# Designing a minibinder for an ECF-type sigma factor

Our target is an RNA polymerase ECF-type sigma factor from Rubrobacteraceae.

Target sequence: METLPESADDVTKPDPLARRLATGNPDAPRQVVERHHAELYRYALTLLRDASAAEDIVQGTFERAFDALGNYPKERIEALRLRPWLYRIALNLVRNAWRHRRREELTAEAPEGSDGRLGASLGFASGPDREAWMDALGALGRLPERQRVAVTLRYLEDLPYAGISEATGWPENTCRTLVRRGIGRLGVFMGELDGTGGH

Starting binder: MSKEKLLKIGEELEKEAMEIAKKEGVDEEKVKKELEKIRKKYEKGVETGLWSKYFRQYGKELSKLKGDFLELFISNYFRTLLKLQEAYS

Structure prediction before any mutation:
Amino acid sequence: METLPESADDVTKPDPLARRLATGNPDAPRQVVERHHAELYRYALTLLRDASAAEDIVQGTFERAFDALGNYPKERIEALRLRPWLYRIALNLVRNAWRHRRREELTAEAPEGSDGRLGASLGFASGPDREAWMDALGALGRLPERQRVAVTLRYLEDLPYAGISEATGWPENTCRTLVRRGIGRLGVFMGELDGTGGH
Amino acid sequence: MSKEKLLKIGEELEKEAMEIAKKEGVDEEKVKKELEKIRKKYEKGVETGLWSKYFRQYGKELSKLKGDFLELFISNYFRTLLKLQEAYS
């Protein structure tokens, strides 16, 4: 009985789980979902700040991934860098969701209470750890969309810049610049949360 | 326990800050003095549930010396939150 293969340490190289997909191993699709569901959910939730929308993104990501694999030759599947590839699919779906929100705002009243659902959706217990998460995610939500994506991938999902470049389609140097700018803005936003001002 | 983990993370953050100071040519004694100022507040914050406020102060005070410290603070802040989330899951 084969053990579940560990994730590839270098996201810029082919993922061993992709080889299992290419050979038609019947457990491989389940292993992909089990390995990546939580990180994709956190990513989508961070970007959209809506638990229901985040669930839809994760479901849609895997549906599109497995549909695409049905159309790829085996050697292309074996060569996949699964993690950046899954994030690329997810980002496309997130962008669609962002476009829907903007259109909805143009044709309806102000968006309803999305901030209040974020805390419950993260599953944290009450107390200081939950408050710290809410502060961090609130600060992330104030970033421009490209900076929010880049910072989230770099420091919440721990992708190296090469992996961020593959996930976004942006040049690697652009990803570095977006993260630097986003970090600067986060420093300001999170400093405001201190409420002390006089440091 | 999460308190012990937070104290350990603070110690590791200070070690990384000193390594950055050495590598980037920042005045190590000045960095060390800033870290000492913050350490007591952070340790009290861990005991009183205000760890994140004083963790942010590490980044804020060190970034005055060199901007690279802000990235150290932010990256470790998110990693700390993830480690705490995994401990409760």
């Amino acid at each position: 009985m084969e053990t579940l293969p560990e994730s590839a340490d270098d996201v810029t190289k082919p993922d061993p789980l992709a080889r299992r997909l290419a050979t038609g191993n019947p457990d491989a699709p389940r292993q992909v979902v089990e390995r990546h569901h939580a990180e994709l959910y956190r990513y989508a939730l961070t970007l959209l700040r809506d638990a229901s929308a985040a669930e839809d993104i994760v479901q849609g990501t895997f549906e599109r991934a497995f549909d695409a694999l049905g159309n790829y030759p085996k050697e292309r599947i074996e060569a996949l860098r699964l993690r950046p590839w899954l994030y690329r699919i997810a980002l496309n779906l997130v962008r669609n969701a962002w476009r829907h929100r903007r259109r909805e705002e143009l044709t309806a009243e102000a968006p309803e209470g999305s901030d209040g659902r974020l805390g419950a959706s993260l599953g944290f217990a009450s107390g200081p750890d939950r408050e710290a998460w809410m502060d961090a995610l609130g600060a992330l939500g104030r970033l421009p969309e490209r900076q929010r994506v880049a910072v989230t991938l770099r420091y919440l999902e721990d992708l190296p810049y090469a992996g961020i470049s593959e996930a976004t389609g942006w040049p690697e140097n652009t990803c570095r610049t977006l993260v630097r700018r986003g970090i600067g803005r986060l420093g300001v936003f999170m400093g405001e949360l201190d409420g002390t001002g006089g440091h | 326990m999460s308190k012990e983990k937070l104290l350990k993370i603070g110690e590791e953050l200070e070690k990384e800050a000193m390594e950055i100071a050495k590598k980037e040519g920042v005045d190590e004694e000045k960095v060390k003095k800033e870290l000492e100022k913050i350490r007591k507040k952070y340790e009290k914050g861990v005991e009183t549930g205000l760890w994140s406020k004083y963790f942010r102060q590490y980044g804020k005070e060190l970034s005055k010396l060199k901007g690279d410290f802000l990235e150290l603070f932010i990256s470790n802040y998110f990693r700390t939150l993830l480690k705490l989330q995994e401990a409760y899951s």

Every structure and outcome here is computed rather than measured, so real binding may differ.

## I74W

We begin with I74W in binder helix 4, where Ile74 rests against the target's Ile183 and Leu186. Carrying I74W, the predicted complex appears less stable than the starting one. Tryptophan keeps Ile183 and reaches target Gly187 and Met190 but loses Leu186, and binder Arg79 loses its salt bridge to target Asp158. The ring may be too bulky to sit where isoleucine does, and the starting design remains the current lead.

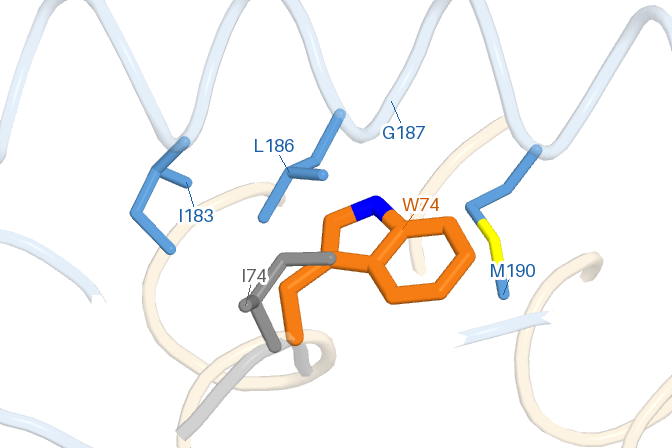
I74W beside target Ile183, Leu186, Gly187 and Met190, with the old side chain gray, the new one orange and target residues blue. Only one of the repeated predictions is pictured each time, with dashes for its possible hydrogen bonds; a bond that most other predictions lack is treated as absent in the text.

## S52R

S52R enlarges a helix 3 serine that touches target Ala132. All told, this variant is predicted to bind far more weakly than the current lead. The model cannot place it reliably; perhaps arginine lacks room in this arrangement of the complex.

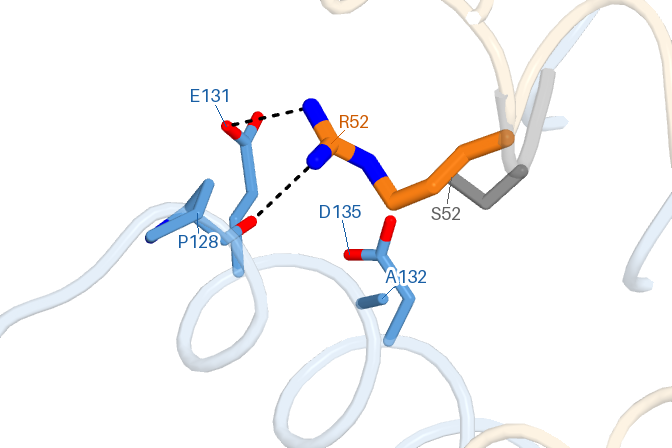
S52R with target Pro128, Glu131, Ala132 and Asp135.

## F78I

In helix 4, F78I replaces a ring nestled among target Ala136, Leu140, Tyr155 and Leu186. Against the current lead, the computed outcome is negative for binding. No dependable pose emerges, but a shorter, branched side chain probably underfills this hydrophobic pocket.

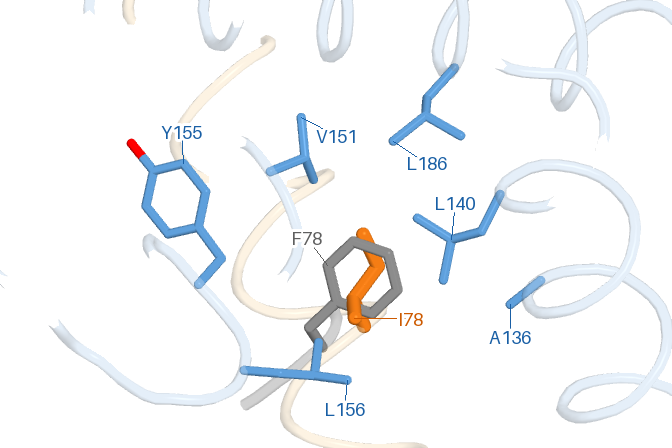
F78I among target Ala136, Leu140, Tyr155 and Leu186.

## K53G

K53G removes a helix 3 lysine that only grazes target Asp194. According to the structural model, it greatly decreases binding. The pose is uncertain, and so slight a contact hardly explains the loss. Glycine's flexibility may weaken the helix itself.

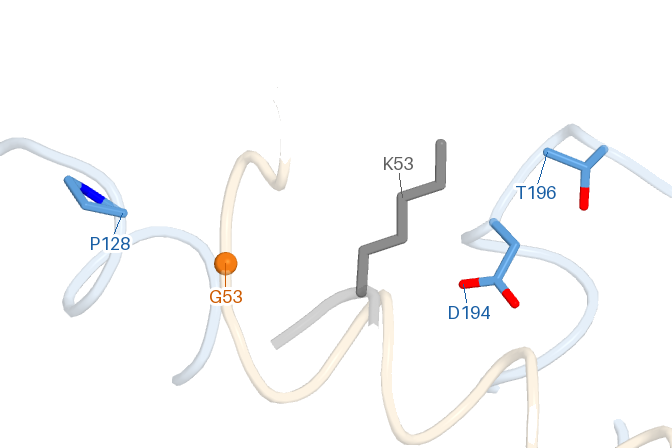
K53G laid onto the earlier design's pose, near target Pro128, Asp194 and Thr196.

## L84Y

Binder Leu84, in helix 4, just brushes target Asp129. Introduce L84Y and what you get is no real shift in predicted binding. Tyrosine finds no lasting partner, and the contacts gained and lost elsewhere may cancel out. We keep leucine.

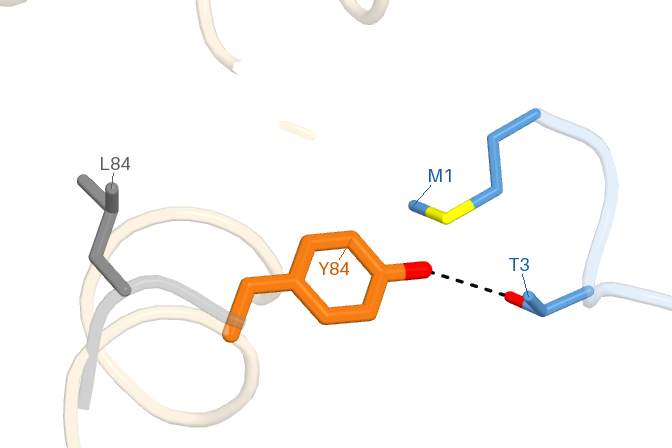
L84Y with target Met1 and Thr3, the old binder laid onto the new pose.

## F78M

F78M puts a flexible chain where the binder's Phe78 meets target Ala136, Leu140, Tyr155 and Leu186. With it, the modelled complex appears far less stable than the current lead. Its geometry is unresolved, but as isoleucine also loses here, the pocket seems to need the ring's shape as well as its hydrophobicity.

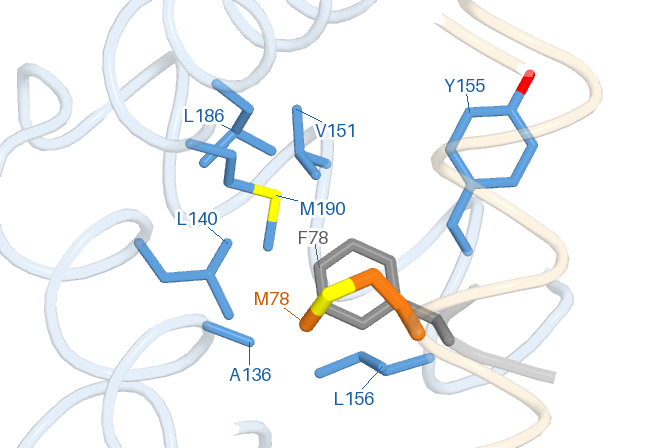
F78M among target Ala136, Leu140, Tyr155, Leu186 and Met190.

## L82F

One turn along helix 4, L82F replaces a leucine lying against target Arg42, Trp133 and Leu156. Overall, the variant is expected to bind more strongly, and it becomes the current lead. Phenylalanine keeps those neighbours and adds target Leu137 and Leu140. Fuller coverage of this hydrophobic patch may explain the gain, although contacts also change elsewhere.

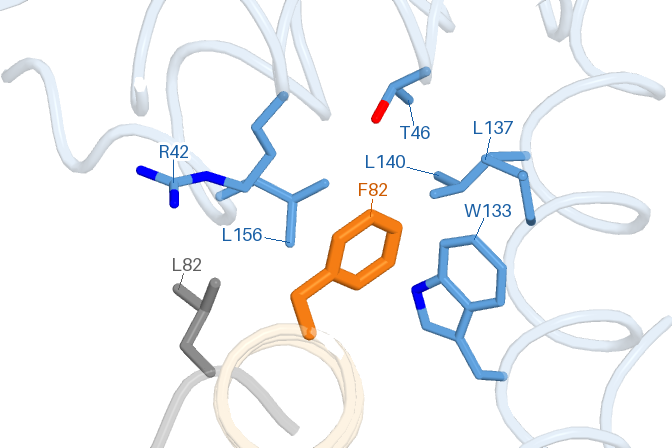
L82F with target Arg42, Trp133, Leu137, Leu140 and Leu156.

## Q57S and F69E

This design pairs Q57S in helix 3 with F69E in helix 4. Neither original residue has a consistent target contact. The computed outcome is strongly positive for binding, and both replacements join the current lead.

The new residues make no consistent contact either, yet the binder shifts. Its Trp51 leaves target Asp129 for Pro128, while its Phe55 and Leu62 meet target Ala132 and Met190, respectively. The benefit is presumably indirect, and we cannot assign it to either replacement alone.

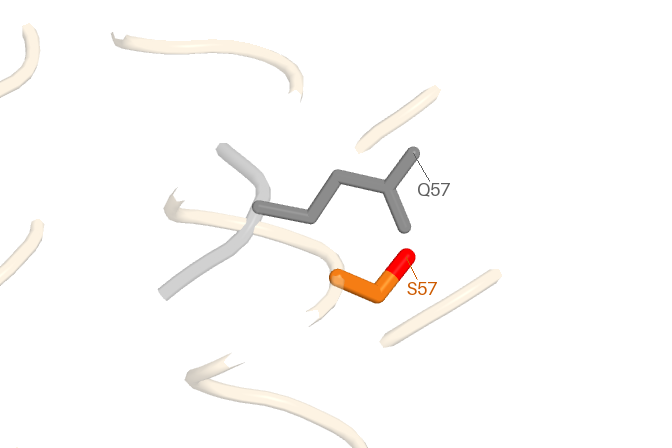
Q57S, with the old binder laid onto the new pose and no target residue near enough to draw.

## G49E

Binder Gly49 sits in a loop, in faint contact with target Pro128. The model predicts that G49E sharply decreases binding. It offers no trustworthy pose, but the loop may need a backbone shape that glycine adopts more easily than glutamate.

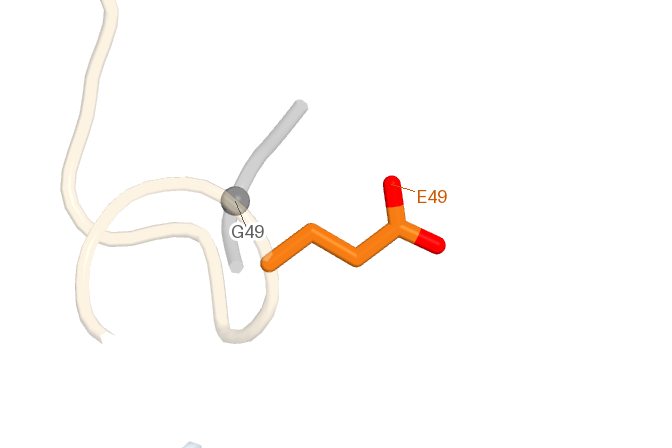
G49E, with no target residue close enough to show.

## K60R and L62Y

In helix 3, Lys60 forms a salt bridge with target Asp194, and Leu62 leans on target Met190. Introduce K60R with L62Y and you get a steep decline in predicted binding. Arginine preserves the salt bridge, whereas tyrosine loses hold of Met190. That casts suspicion on L62Y, though neither replacement is tested alone.

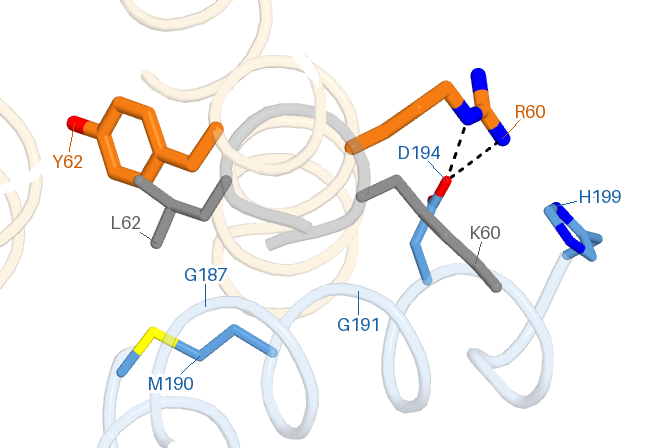
K60R and L62Y near target Gly187, Met190, Gly191 and Asp194.

## F82L

F82L restores the binder's original leucine, where phenylalanine now touches target Arg42, Trp133 and Leu156. Carrying F82L, the predicted complex appears more stable, and this becomes the current lead. Leucine keeps Arg42 and Trp133 but gives up Leu156, while binder Glu71 takes over from Ile74 in packing against target Tyr155.

Notice that the preference at this position has reversed. The local contacts do not explain why, but the shift accompanying Q57S and F69E may have changed which side chain fits best.

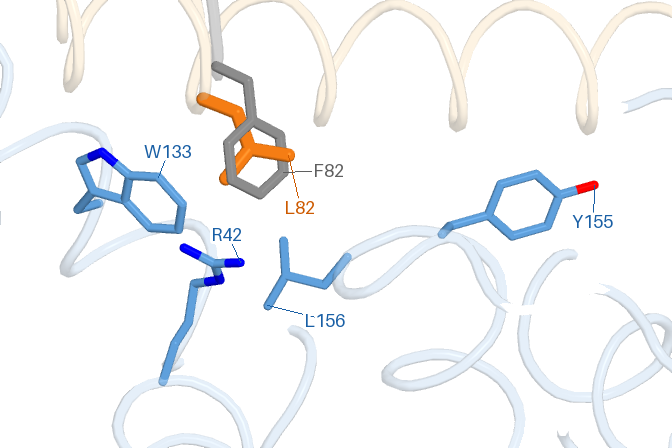
F82L with target Arg42, Trp133, Tyr155 and Leu156.

## E24S

Over in helix 1, E24S shortens a glutamate that touches target Met1 and hydrogen-bonds to target Thr3. All told, the variant is predicted to bind about as well as the current lead. Serine loses these contacts, suggesting that this grip on the target's N-terminal loop adds little. Glu24 stays.

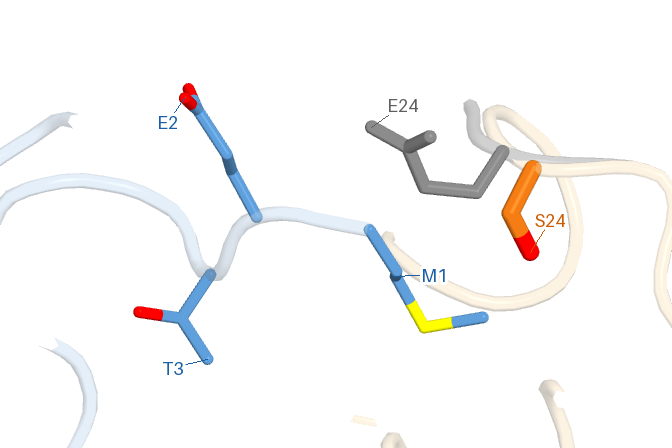
E24S beside target Met1, Glu2 and Thr3.

## S52R

We return to S52R, with the binder's Ser52 now hydrogen-bonded to target Glu131. Against the current lead, the computed outcome is essentially flat. Arginine forms salt bridges with target Glu131 and Asp135, so the shifted pose seems to accommodate a residue the starting pose did not. The cost of ordering and desolvating it may offset those bridges. We keep serine.

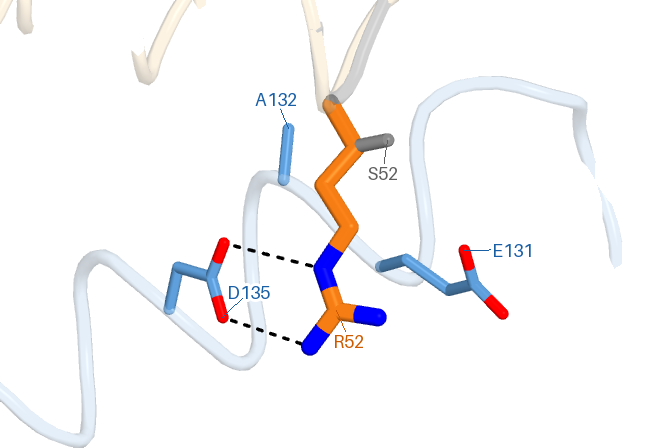
S52R with target Glu131, Ala132 and Asp135.

## W51Q and L82F

Here W51Q replaces the helix 3 tryptophan resting on target Pro128, and L82F replaces the leucine against target Arg42 and Trp133. According to the model, the pair greatly decreases binding. There is no reliable pose to inspect. Losing an aromatic ring against proline could be costly, but phenylalanine is already disfavored in this background, so both may contribute.

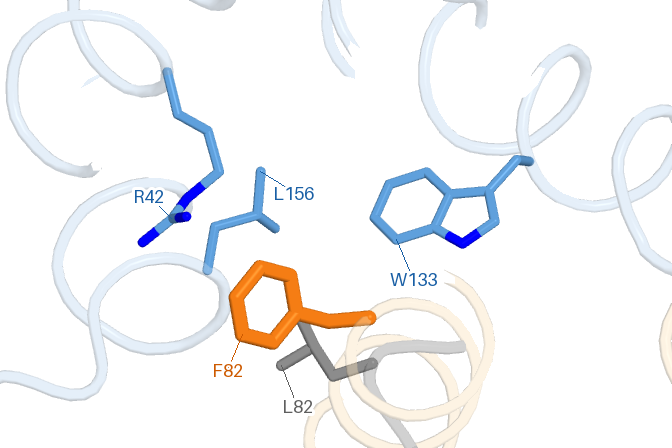
L82F with target Arg42, Trp133 and Leu156.

## G59N

Gly59, in binder helix 3, skims target Gly187, Met190 and Gly191. Introduce G59N and you see no appreciable shift in predicted binding. Asparagine settles against Met190 and binder Arg79 gains a salt bridge to target Asp158, but binder Arg56, Lys60 and Tyr88 lose some packing. It looks like an even trade, and glycine stays.

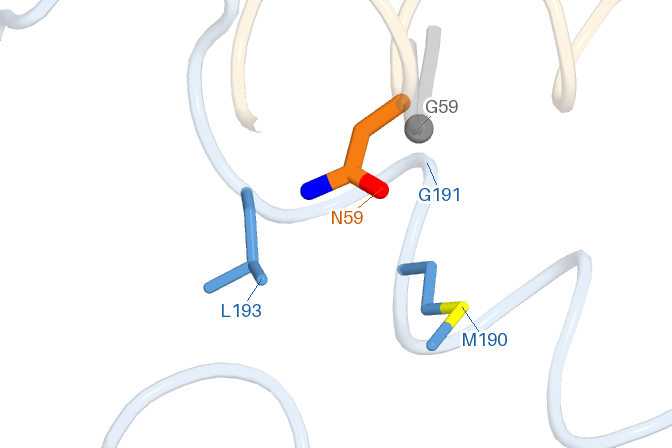
G59N near target Met190, Gly191 and Leu193.

## E71H

Glu71, in binder helix 4, hydrogen-bonds to target Met1 and Tyr155, touches target Ile183 and pairs with target Arg180. Carrying E71H, the modelled complex appears about as stable as the current lead. Histidine retains the Tyr155 hydrogen bond and the Ile183 contact, while the salt bridges to Arg180 from this position and binder Asp68 disappear. Those charge pairs may be dispensable, or offset by new packing elsewhere. The lead is unchanged.

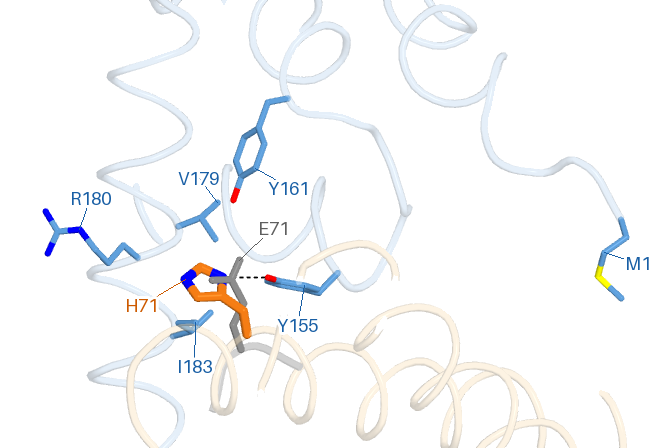
E71H with target Met1, Tyr155, Arg180 and Ile183.

## L82A

L82A trims the binder leucine that meets target Arg42 and Trp133. On balance, the variant is expected to bind more weakly. Alanine scarcely reaches Trp133, suggesting that this position needs more bulk than a methyl group provides.

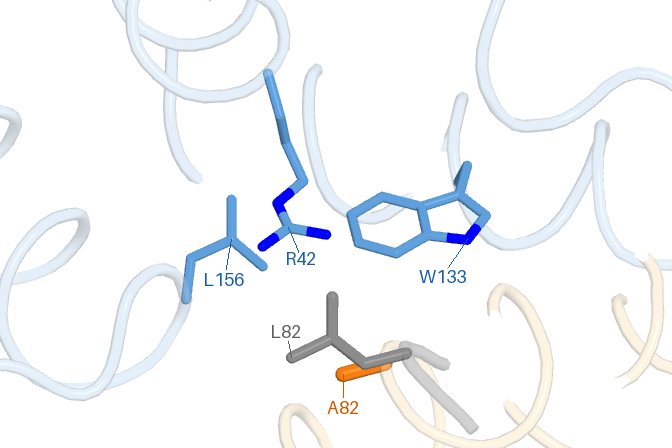
L82A with target Arg42, Trp133 and Leu156.

## R56Y and Y77L

R56Y replaces a helix 3 arginine that pairs with target Asp135 and touches target Leu193. Alongside it, Y77L replaces a helix 4 tyrosine lying on target Met190. The computed outcome is strongly negative for binding. The model settles on no clear pose; losing the salt bridge, the aromatic contact with methionine, or both could be responsible.

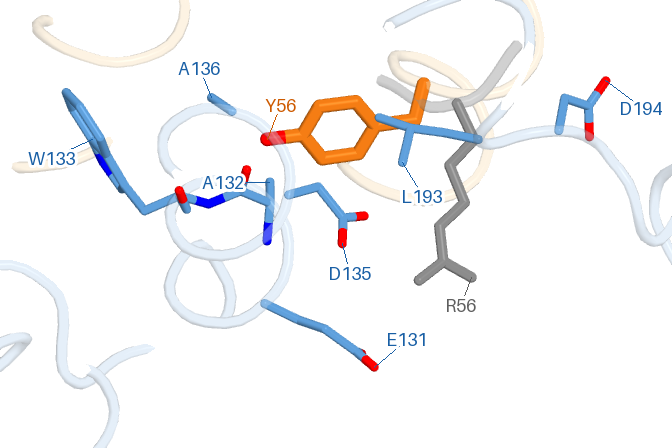
R56Y laid onto the earlier design's pose, near target Glu131, Asp135, Leu193 and Asp194.

## The final design and what this target wants

The best design overall is the lead established by F82L. It differs from the start only by Q57S and F69E, and is predicted to bind far more strongly.

Final sequence: MSKEKLLKIGEELEKEAMEIAKKEGVDEEKVKKELEKIRKKYEKGVETGLWSKYFRSYGKELSKLKGDELELFISNYFRTLLKLQEAYS

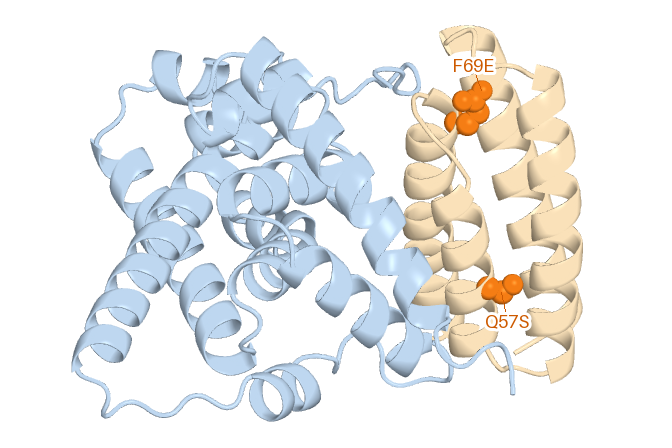
The whole final complex, with the target pale blue, the binder pale orange and side chains that differ from the start as orange spheres.

So what do the predictions favor? At the centre is a hydrophobic face on binder helix 4. Position 78 prefers phenylalanine, set among target Leu140, Tyr155, Leu156, Leu186 and Met190. Position 74 prefers isoleucine to tryptophan against target Ile183 and Leu186. Position 82 needs a substantial hydrophobic side chain beside target Trp133, with leucine best of those tried in the final pose. Binder Leu70, Tyr77 and Leu81 extend that face.

Along helix 3, the predictions favor keeping Trp51 on target Pro128, Arg56 paired with target Asp135, and Leu62 on target Met190, although the evidence for these, as for Tyr77, comes from paired replacements. They also favor binder Ser57 and Glu69 together, away from direct contact.

They discourage replacing the binder's loop residue Gly49, putting glycine at helical position 53, or shrinking positions 78 and 82. Adding or removing polar contacts at binder positions 24, 52 and 71 changes little in the final pose. And when the pose moves, earlier replacements deserve another look, because the same side chain can fare quite differently.